# Side-chain replacements in a nanobody designed against ClpS

Target, the bacterial ATP-dependent Clp protease adaptor ClpS: MNSGWETYSPVVDEQTKTEKSPSDSTTLDSPMRVILFNDDIHTFDEVIAQLIKATGCTSSKAEALAWEVHTTGKAVCYEGELSECLRVSGVLEEIGLHTQIEP

Starting nanobody (VHH): QVQLVESGGGLVQAGGSLRLSCAASGATSSLYAMTWFRQAPGKEREFVAAVRWSSGSTTYLPSVKGRFTISRDNAKNTVYLQMSSLKPEDTAVYYCGGLRSSSFRSNLDYYYWGQGTQVTVSS

The predicted pose of the binder on its target:
Amino acid sequence: MNSGWETYSPVVDEQTKTEKSPSDSTTLDSPMRVILFNDDIHTFDEVIAQLIKATGCTSSKAEALAWEVHTTGKAVCYEGELSECLRVSGVLEEIGLHTQIEP
Amino acid sequence: QVQLVESGGGLVQAGGSLRLSCAASGATSSLYAMTWFRQAPGKEREFVAAVRWSSGSTTYLPSVKGRFTISRDNAKNTVYLQMSSLKPEDTAVYYCGGLRSSSFRSNLDYYYWGQGTQVTVSS
């Protein structure tokens, strides 16, 4: 919102476009990502079990994700529509894991 | 209370193979996992592979998956890294690490470390 600037003209087309170009990646058509962060209070097995519960992935995938978070500090553990990312994040956070959803 | 000794490093041409060994002694039943990390000159130590001590589950750095295999010989308390299709980018000192805690926290102080073995891959 640019105060003092003429606001309606948007017309720009209906600018469906462009102005939203940086934010276009956050539209409903773009997948969102759930980021899982490292912490110092959980064990590997707790994290692996919760990843399987939240995402339905194989134990092998959950193990790989846990090792990635352990060795690098964070990992993308799920990609999907926002509603599913919110569900996955909520399940992970039931045991106090830290997550973030981003485009 | 755990001692780790790596061996098997050396010079090899690109496309070649090497098998690294890590002999563990001491209180090895307390380990959560055995790992390989590597460190190239001027870079930080990088995870390569892990095997869970109890379950045998394995995990690999994506760039080595399909070329490297970590395995364990229970009778010898020895972990191996079979490396094949080696590339110059694999040149590094390889370290065996024993993770002494099931803690998820990223902390290299939770590892026992060997002294390392040099792997050099020439073109």
């Amino acid at each position: 919102m640019n105060s003092g600037w003429e606001t309606y003209s948007p017309v720009v087309d209906e600018q469906t476009k462009t102005e939203k170009s940086p934010s276009d990646s956050t539209t409903l058509d773009s997948p969102m990502r759930v980021i899982l962060f490292n912490d110092d209070i959980h064990t590997f097995d707790e994290v692996i079990a919760q990843l399987i519960k939240a995402t339905g992935c194989t134990s092998s995938k959950a193990e790989a994700l846990a090792w990635e978070v352990h060795t690098t500090g964070k990992a993308v553990c799920y990609e999907g529509e926002l509603s599913e990312c919110l569900r996955v994040s909520g399940v992970l956070e039931e045991i106090g894991l830290h997550t973030q959803i981003e485009p | 209370q755990v001692q780790l000794v790596e061996s098997g490093g050396g010079l090899v041409q690109a496309g070649g193979s090497l098998r690294l060994s890590c002999a563990a002694s001491g209180a090895t039943s307390s380990l959560y996992a055995m790992t390989w990390f590597r460190q190239a000159p001027g870079k930080e130590r990088e995870f390569v592979a892990a095997v869970r001590w109890s379950s045998g589950s394995t995990t690999y750095l994506p760039s080595v998956k399909g070329r490297f295999t970590i395995s364990r010989d229970n009778a010898k308390n020895t972990v191996y890294l079979q490396m094949s299709s080696l590339k110059p980018e694999d040149t590094a000192v390889y370290y065996c690490g024993g993770l002494r805690s099931s803690s998820f926290r990223s902390n290299l102080d939770y590892y026992y470390w060997g002294q390392g073995t040099q792997v050099t891959v020439s073109s």

The site on ClpS combines loop residues N38, D39, D40, H42 and T43 with helical residues F44, D45, V47, I48, E63, A64, A66, W67, V69, H70 and T71. The binder's CDR3 lies against the loop, F44 and H70, while CDR1, CDR2 and the framework gather around W67.

Numbering is sequential along each chain and follows no antibody scheme. Every structure, and every gain, loss or tie below, is computed rather than measured. Each mutant is compared with the baseline, the best design so far, which at first is the starting nanobody.

## 1. S103H/F104R

In CDR3, S103 only grazes the target. F104 sits among target N38, V47, A66 and V69, and its backbone hydrogen-bonds to H42 and H70.

What S103H/F104R does, basically, is cut predicted binding sharply. H103 merely brushes target T43, R104 brushes D40, and binder S102 and R105 lose backbone bonds. A charge probably suits the largely nonpolar pocket poorly, though the histidine may share the blame.

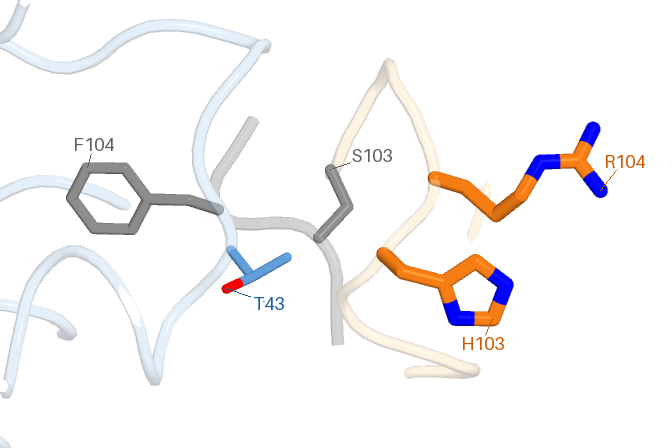
S103H/F104R near target T43, with the old binder laid onto the new pose; old side chains are gray, new ones orange and target residues blue. In every panel, a dashed line is a polar contact in that particular model; the discussion ignores those that don't recur across predictions.

## 2. R52D/Y111H

R52 in CDR2 forms salt bridges with target D45 and E63. Y111 in CDR3 hydrogen-bonds to target H70.

The pair is predicted to be highly unfavorable for binding, and no reliable bound arrangement emerges. An aspartate facing the target's acids would plausibly turn attraction into repulsion, but its effect cannot be separated from that of Y111H.

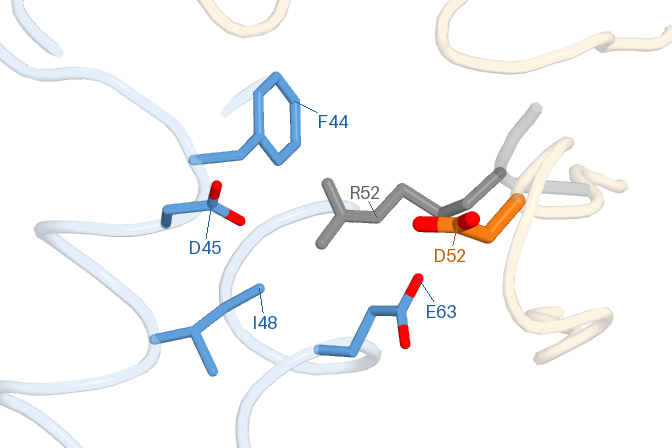
R52D with target F44, D45, I48 and E63.

## 3. T35D/S102R

T35 in CDR1 rests on target W67. S102 in CDR3 lies against target T43 and makes a main-chain hydrogen bond with F44.

Swapping in T35D/S102R is expected to leave a far weaker binder of ClpS. Its placement is uncertain, so new contacts cannot be read. Burying an acid against tryptophan could be costly, as could fitting arginine where the backbones meet.

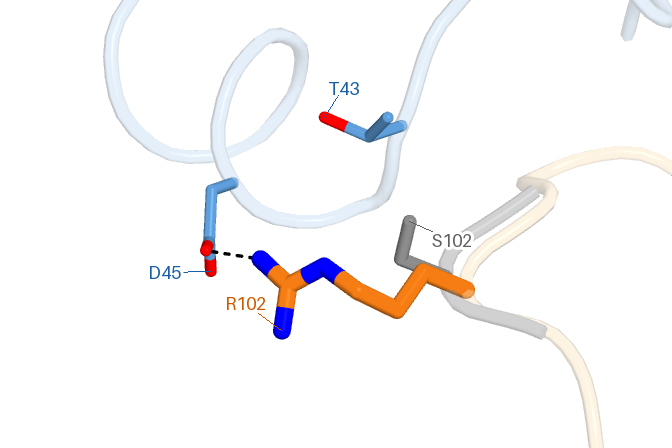
S102R with target T43 and D45.

## 4. Y32T/T35G

Both positions are in CDR1, where Y32 leans on target F44 and T35 on W67.

Against the baseline, this mutant computes as much worse. Neither smaller residue keeps a stable contact. Binder R52 now touches target F44, while binder S102 loses its backbone bond to that residue. The shorter side chains seem to leave both aromatics poorly covered.

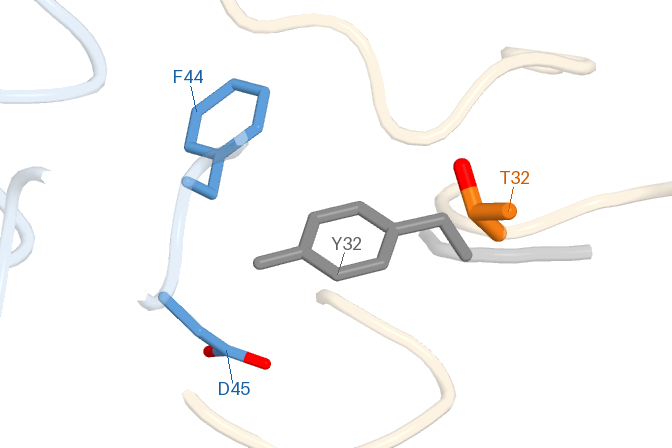
Y32T with target F44 and D45.

## 5. L99F

L99 in CDR3 packs against target F44.

Should the binder carry L99F, its predicted affinity falls. F99 keeps the F44 contact and also reaches target H70, so the contacts do not explain the loss. A rigid ring may simply fit this space less well than leucine.

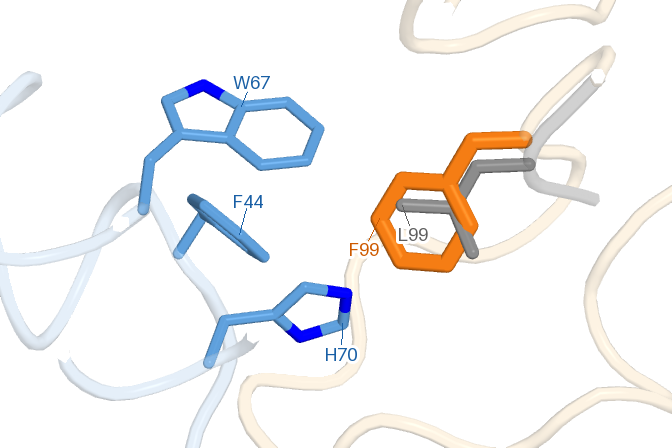
L99F with target F44, W67 and H70.

## 6. Y32Q/A33M

These CDR1 neighbors meet different target rings: Y32 touches F44, and A33 touches W67.

The modelled effect of Y32Q/A33M is a steep reduction in binding, with no trustworthy pose. Glutamine gives up an aromatic contact and methionine may crowd W67; either could be responsible.

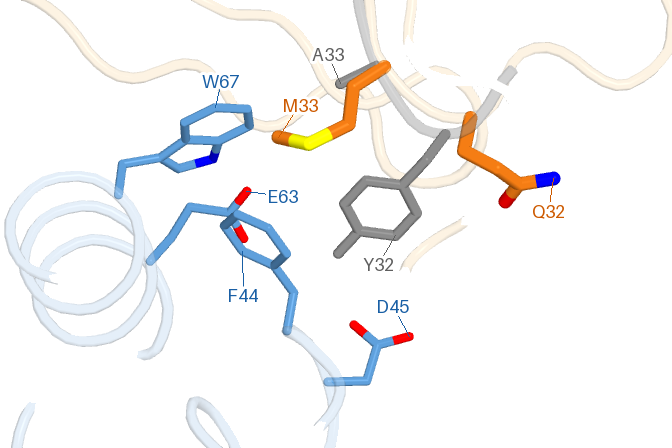
Y32Q/A33M laid onto the earlier design's pose, with target F44, D45, E63 and W67.

## 7. R105G/S106F

In CDR3, R105 forms a salt bridge with target D40, and its backbone bonds to D39 and H70. S106 hydrogen-bonds to target N38 and to the backbone of H70, against which it also rests.

R105G/S106F is favorable for predicted binding and becomes the baseline. Of those polar links, only the backbone bond from G105 to target D39 survives. F106 lies on target H70, and binder F104 gains contact with H42 and T43. Closer packing may outweigh the lost bonds, although neither replacement is tested alone.

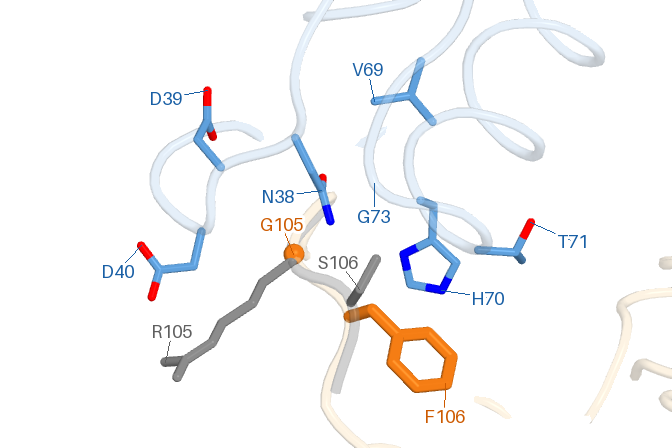
R105G/S106F with target N38, D39, D40, V69, H70, T71 and G73.

## 8. S57N

S57 in CDR2 makes only glancing contact with target E63.

Swapping in S57N leaves an about equally good binder in the prediction, so serine stays. N57 does hydrogen-bond to E63, but a bond at the rim of an interface may gain little over the bonds to water it displaces.

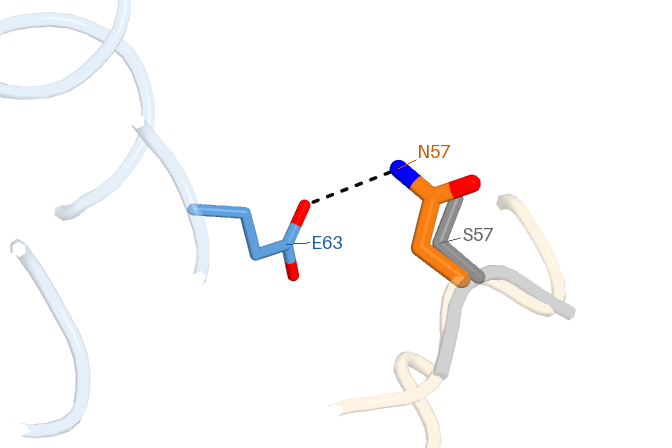
S57N with target E63.

## 9. Y32T/Y111F

Y32 in CDR1 covers target F44, and Y111 in CDR3 hydrogen-bonds to target H70.

The computed comparison puts Y32T/Y111F far below the baseline, and the complex has no dependable pose. The mutant removes the ring at 32 and the hydroxyl at 111. Y32T also appears in mutant 4, which makes it a suspect without clearing Y111F.

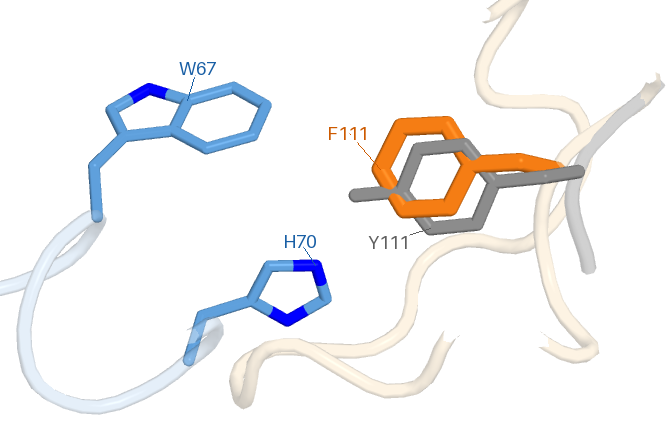
Y111F laid onto the earlier design's pose, with target W67 and H70.

## 10. R52G/Y111N

Binder R52 bridges target D45 and E63, while binder Y111 bonds to H70.

With these replacements, expected affinity drops a long way. Neither G52 nor N111 holds a lasting contact. No acid is introduced here, unlike in mutant 2, so losing the original interactions appears damaging enough by itself.

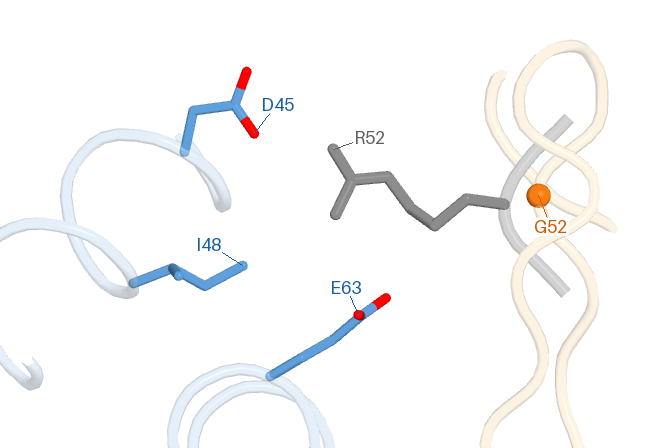
R52G with target D45, I48 and E63.

## 11. F104M

In the baseline, F104 of CDR3 fills the pocket lined by target N38, H42, T43, V47, A66, V69 and H70.

What F104M does is boost predicted binding, and it is carried forward. M104 retains the backbone bonds to target H42 and H70, trades packing on N38 for a backbone bond to it, and reaches F44. The flexible, nonpolar chain probably follows the pocket's shape better than a flat ring.

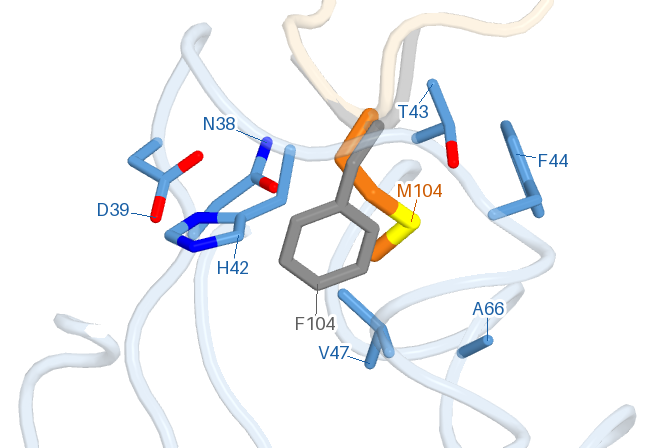
F104M with target N38, D39, H42, T43, F44, V47 and A66.

## 12. R52E/T59K

In CDR2, R52 pairs with target D45 and E63, and T59 sits on A64 and W67.

R52E/T59K is strongly unfavorable for modelled binding, and the binder cannot be placed with confidence. Glutamate would face the target's acids, and the added lysine offers no rescue. Every mutant lacking R52 fares badly, though each has a second replacement.

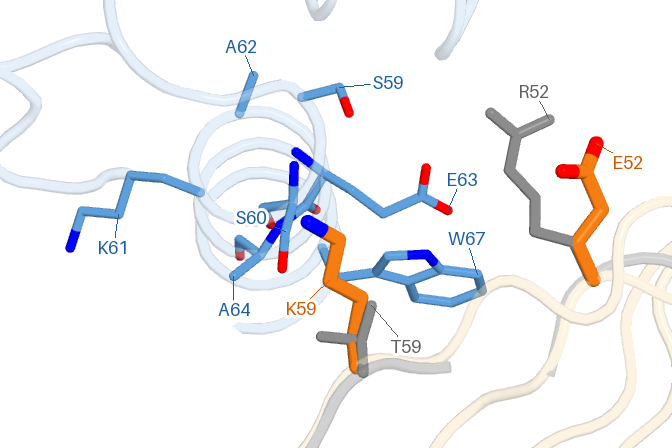
R52E/T59K laid onto the earlier design's pose, with target S59 through A64 and W67.

## 13. T59F/M104Y

T59 in CDR2 contacts target A64 and W67. M104 in CDR3 occupies the pocket by target V47, A66 and V69.

Introducing both is predicted to give a much weaker binder. F59 adds contact with target E63. Y104 bonds to the backbone of target F37 and reaches D39 and L97, but no longer packs on T43, A66 or H70. The binder's own F37, in the framework, loses target T71. The longer, polar ring may shift how the binder sits.

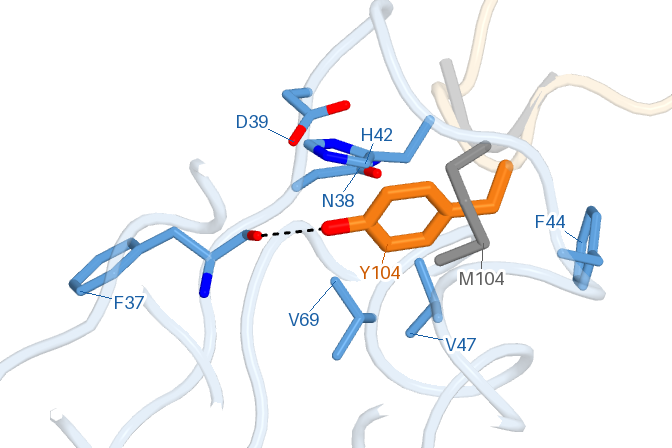
M104Y with target F37, N38, D39, H42, F44, V47 and V69.

## 14. Y32D/G105D

Y32 in CDR1 lies on target F44, and G105 in CDR3 bonds backbone to backbone with target D39.

Relative to the baseline, the prediction is far worse, with no credible docked arrangement. D32 puts a charge beside a nonpolar ring, and D105 puts an acid near target D39 and D40. Both are plausible causes.

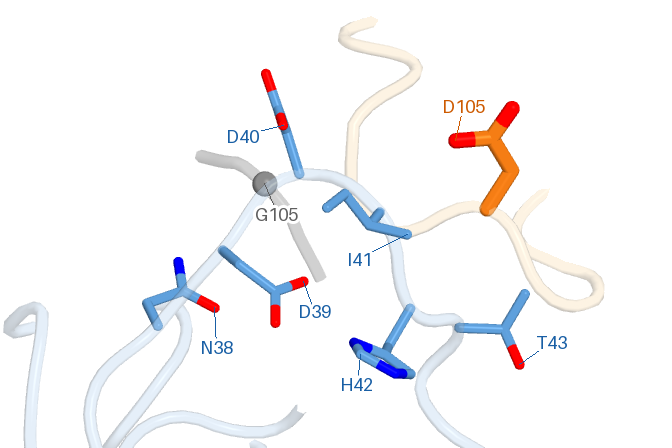
G105D laid onto the earlier design's pose, with target N38 through T43.

## 15. T59N/M104Y

T59 again starts on target A64 and W67, and M104 in the nonpolar pocket.

Should the binder carry T59N/M104Y, its affinity is expected to fall. N59 keeps only W67, while binder S57 gains a hydrogen bond to target E63. As in mutant 13, Y104 bonds to the backbone of target F37, and binder F37 loses T71. That repetition casts suspicion on the tyrosine, while the milder loss suggests position 59 matters too.

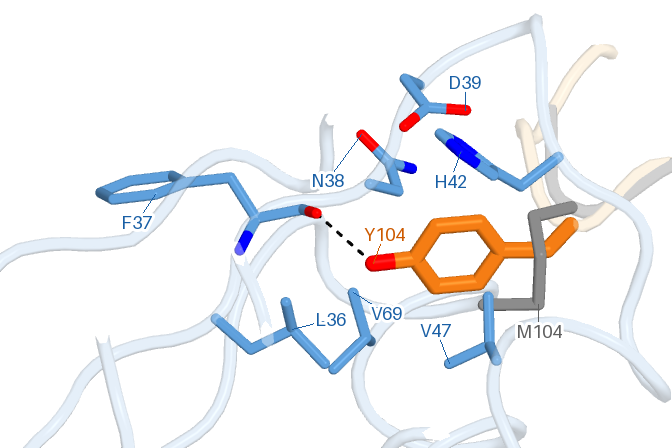
M104Y with target L36, F37, N38, D39, H42, V47 and V69.

## 16. Y32F/S103G

Y32 in CDR1 packs against target F44. S103 in CDR3 skims target D40, H42, T43, F44 and H70.

Y32F/S103G increases computed binding and becomes the baseline. F32 stays on F44, and G103 skims the same residues except D40, so the contacts say little about the gain. The ring at 32 appears sufficient without its hydroxyl, and glycine may ease the turn leading into M104. The credit cannot be divided.

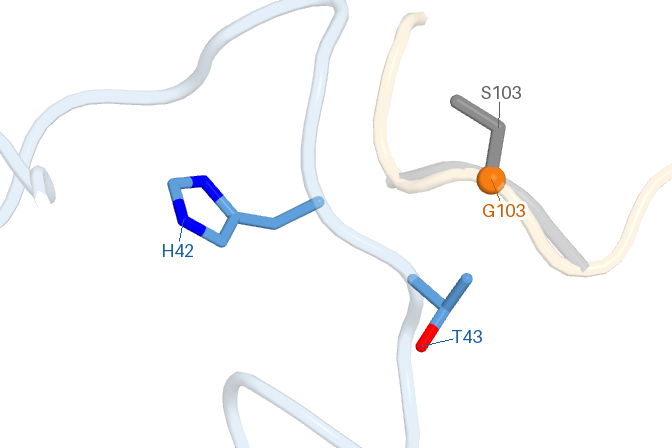
S103G near target H42 and T43, with the old binder laid onto the new pose.

## 17. G103D

G103 in CDR3 lightly touches target H42, T43, F44 and H70.

G103D is predicted to be unfavorable for binding, and glycine stays. D103 has the same faint contacts, which leaves the loss unexplained. Reduced backbone freedom, or a negative charge near an acidic target loop, could contribute.

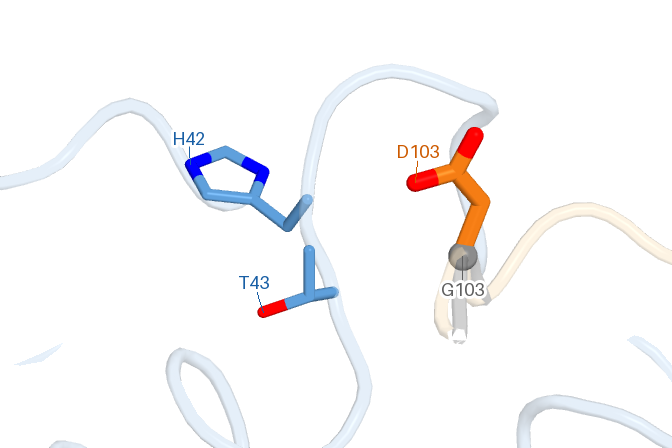
G103D with target H42 and T43.

## The best design

The best design is mutant 16, which carries Y32F/S103G/F104M/R105G/S106F. Its predicted binding is far better than that of the starting nanobody, and its interface is modelled with confidence.

Final sequence: QVQLVESGGGLVQAGGSLRLSCAASGATSSLFAMTWFRQAPGKEREFVAAVRWSSGSTTYLPSVKGRFTISRDNAKNTVYLQMSSLKPEDTAVYYCGGLRSSGMGFNLDYYYWGQGTQVTVSS

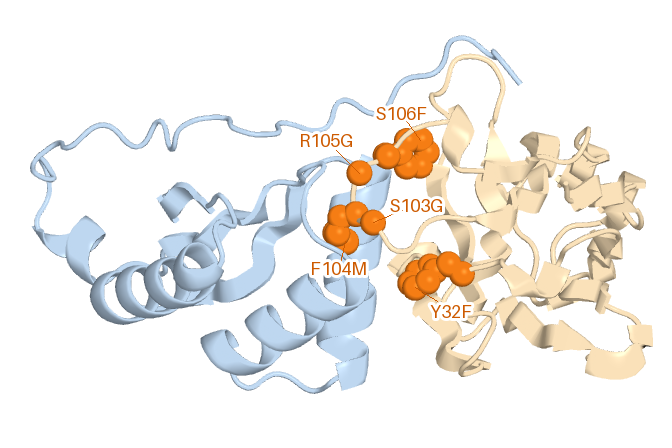
The whole final complex, with the target pale blue, the binder pale orange and the side chains that differ from the start as orange spheres.

## What ClpS wants from a binder

The predictions favor a flexible, nonpolar side chain at binder position 104, in the pocket by target V47, A66 and V69. Methionine does better there than phenylalanine, and the mutants with arginine or tyrosine lose ground. Backbone bonds from binder residues 102, 104 and 105 hold CDR3 against the target. The favored loop has glycines at 103 and 105 and F106 on target H70, each introduced as part of a pair.

Target F44 is best served by an aromatic ring at binder position 32 and leucine at 99. Target W67 is covered by the small binder residues A33, T35, A50 and T59, together with F47 and L99, while binder F37 and F47 meet T71. The predictions also favor keeping binder R52 opposite target D45 and E63, and binder Y111 on H70, although this evidence comes from paired replacements.

They disfavor phenylalanine at binder position 99 and aspartate at 103 and, less directly, acids at 32, 35, 52 and 105 and bulk at 33, 59 and 102. Extra contacts alone are a poor guide: the hydrogen bond from binder N57 brings no predicted gain, while a mutant that gives up the salt bridge to target D40 comes out ahead.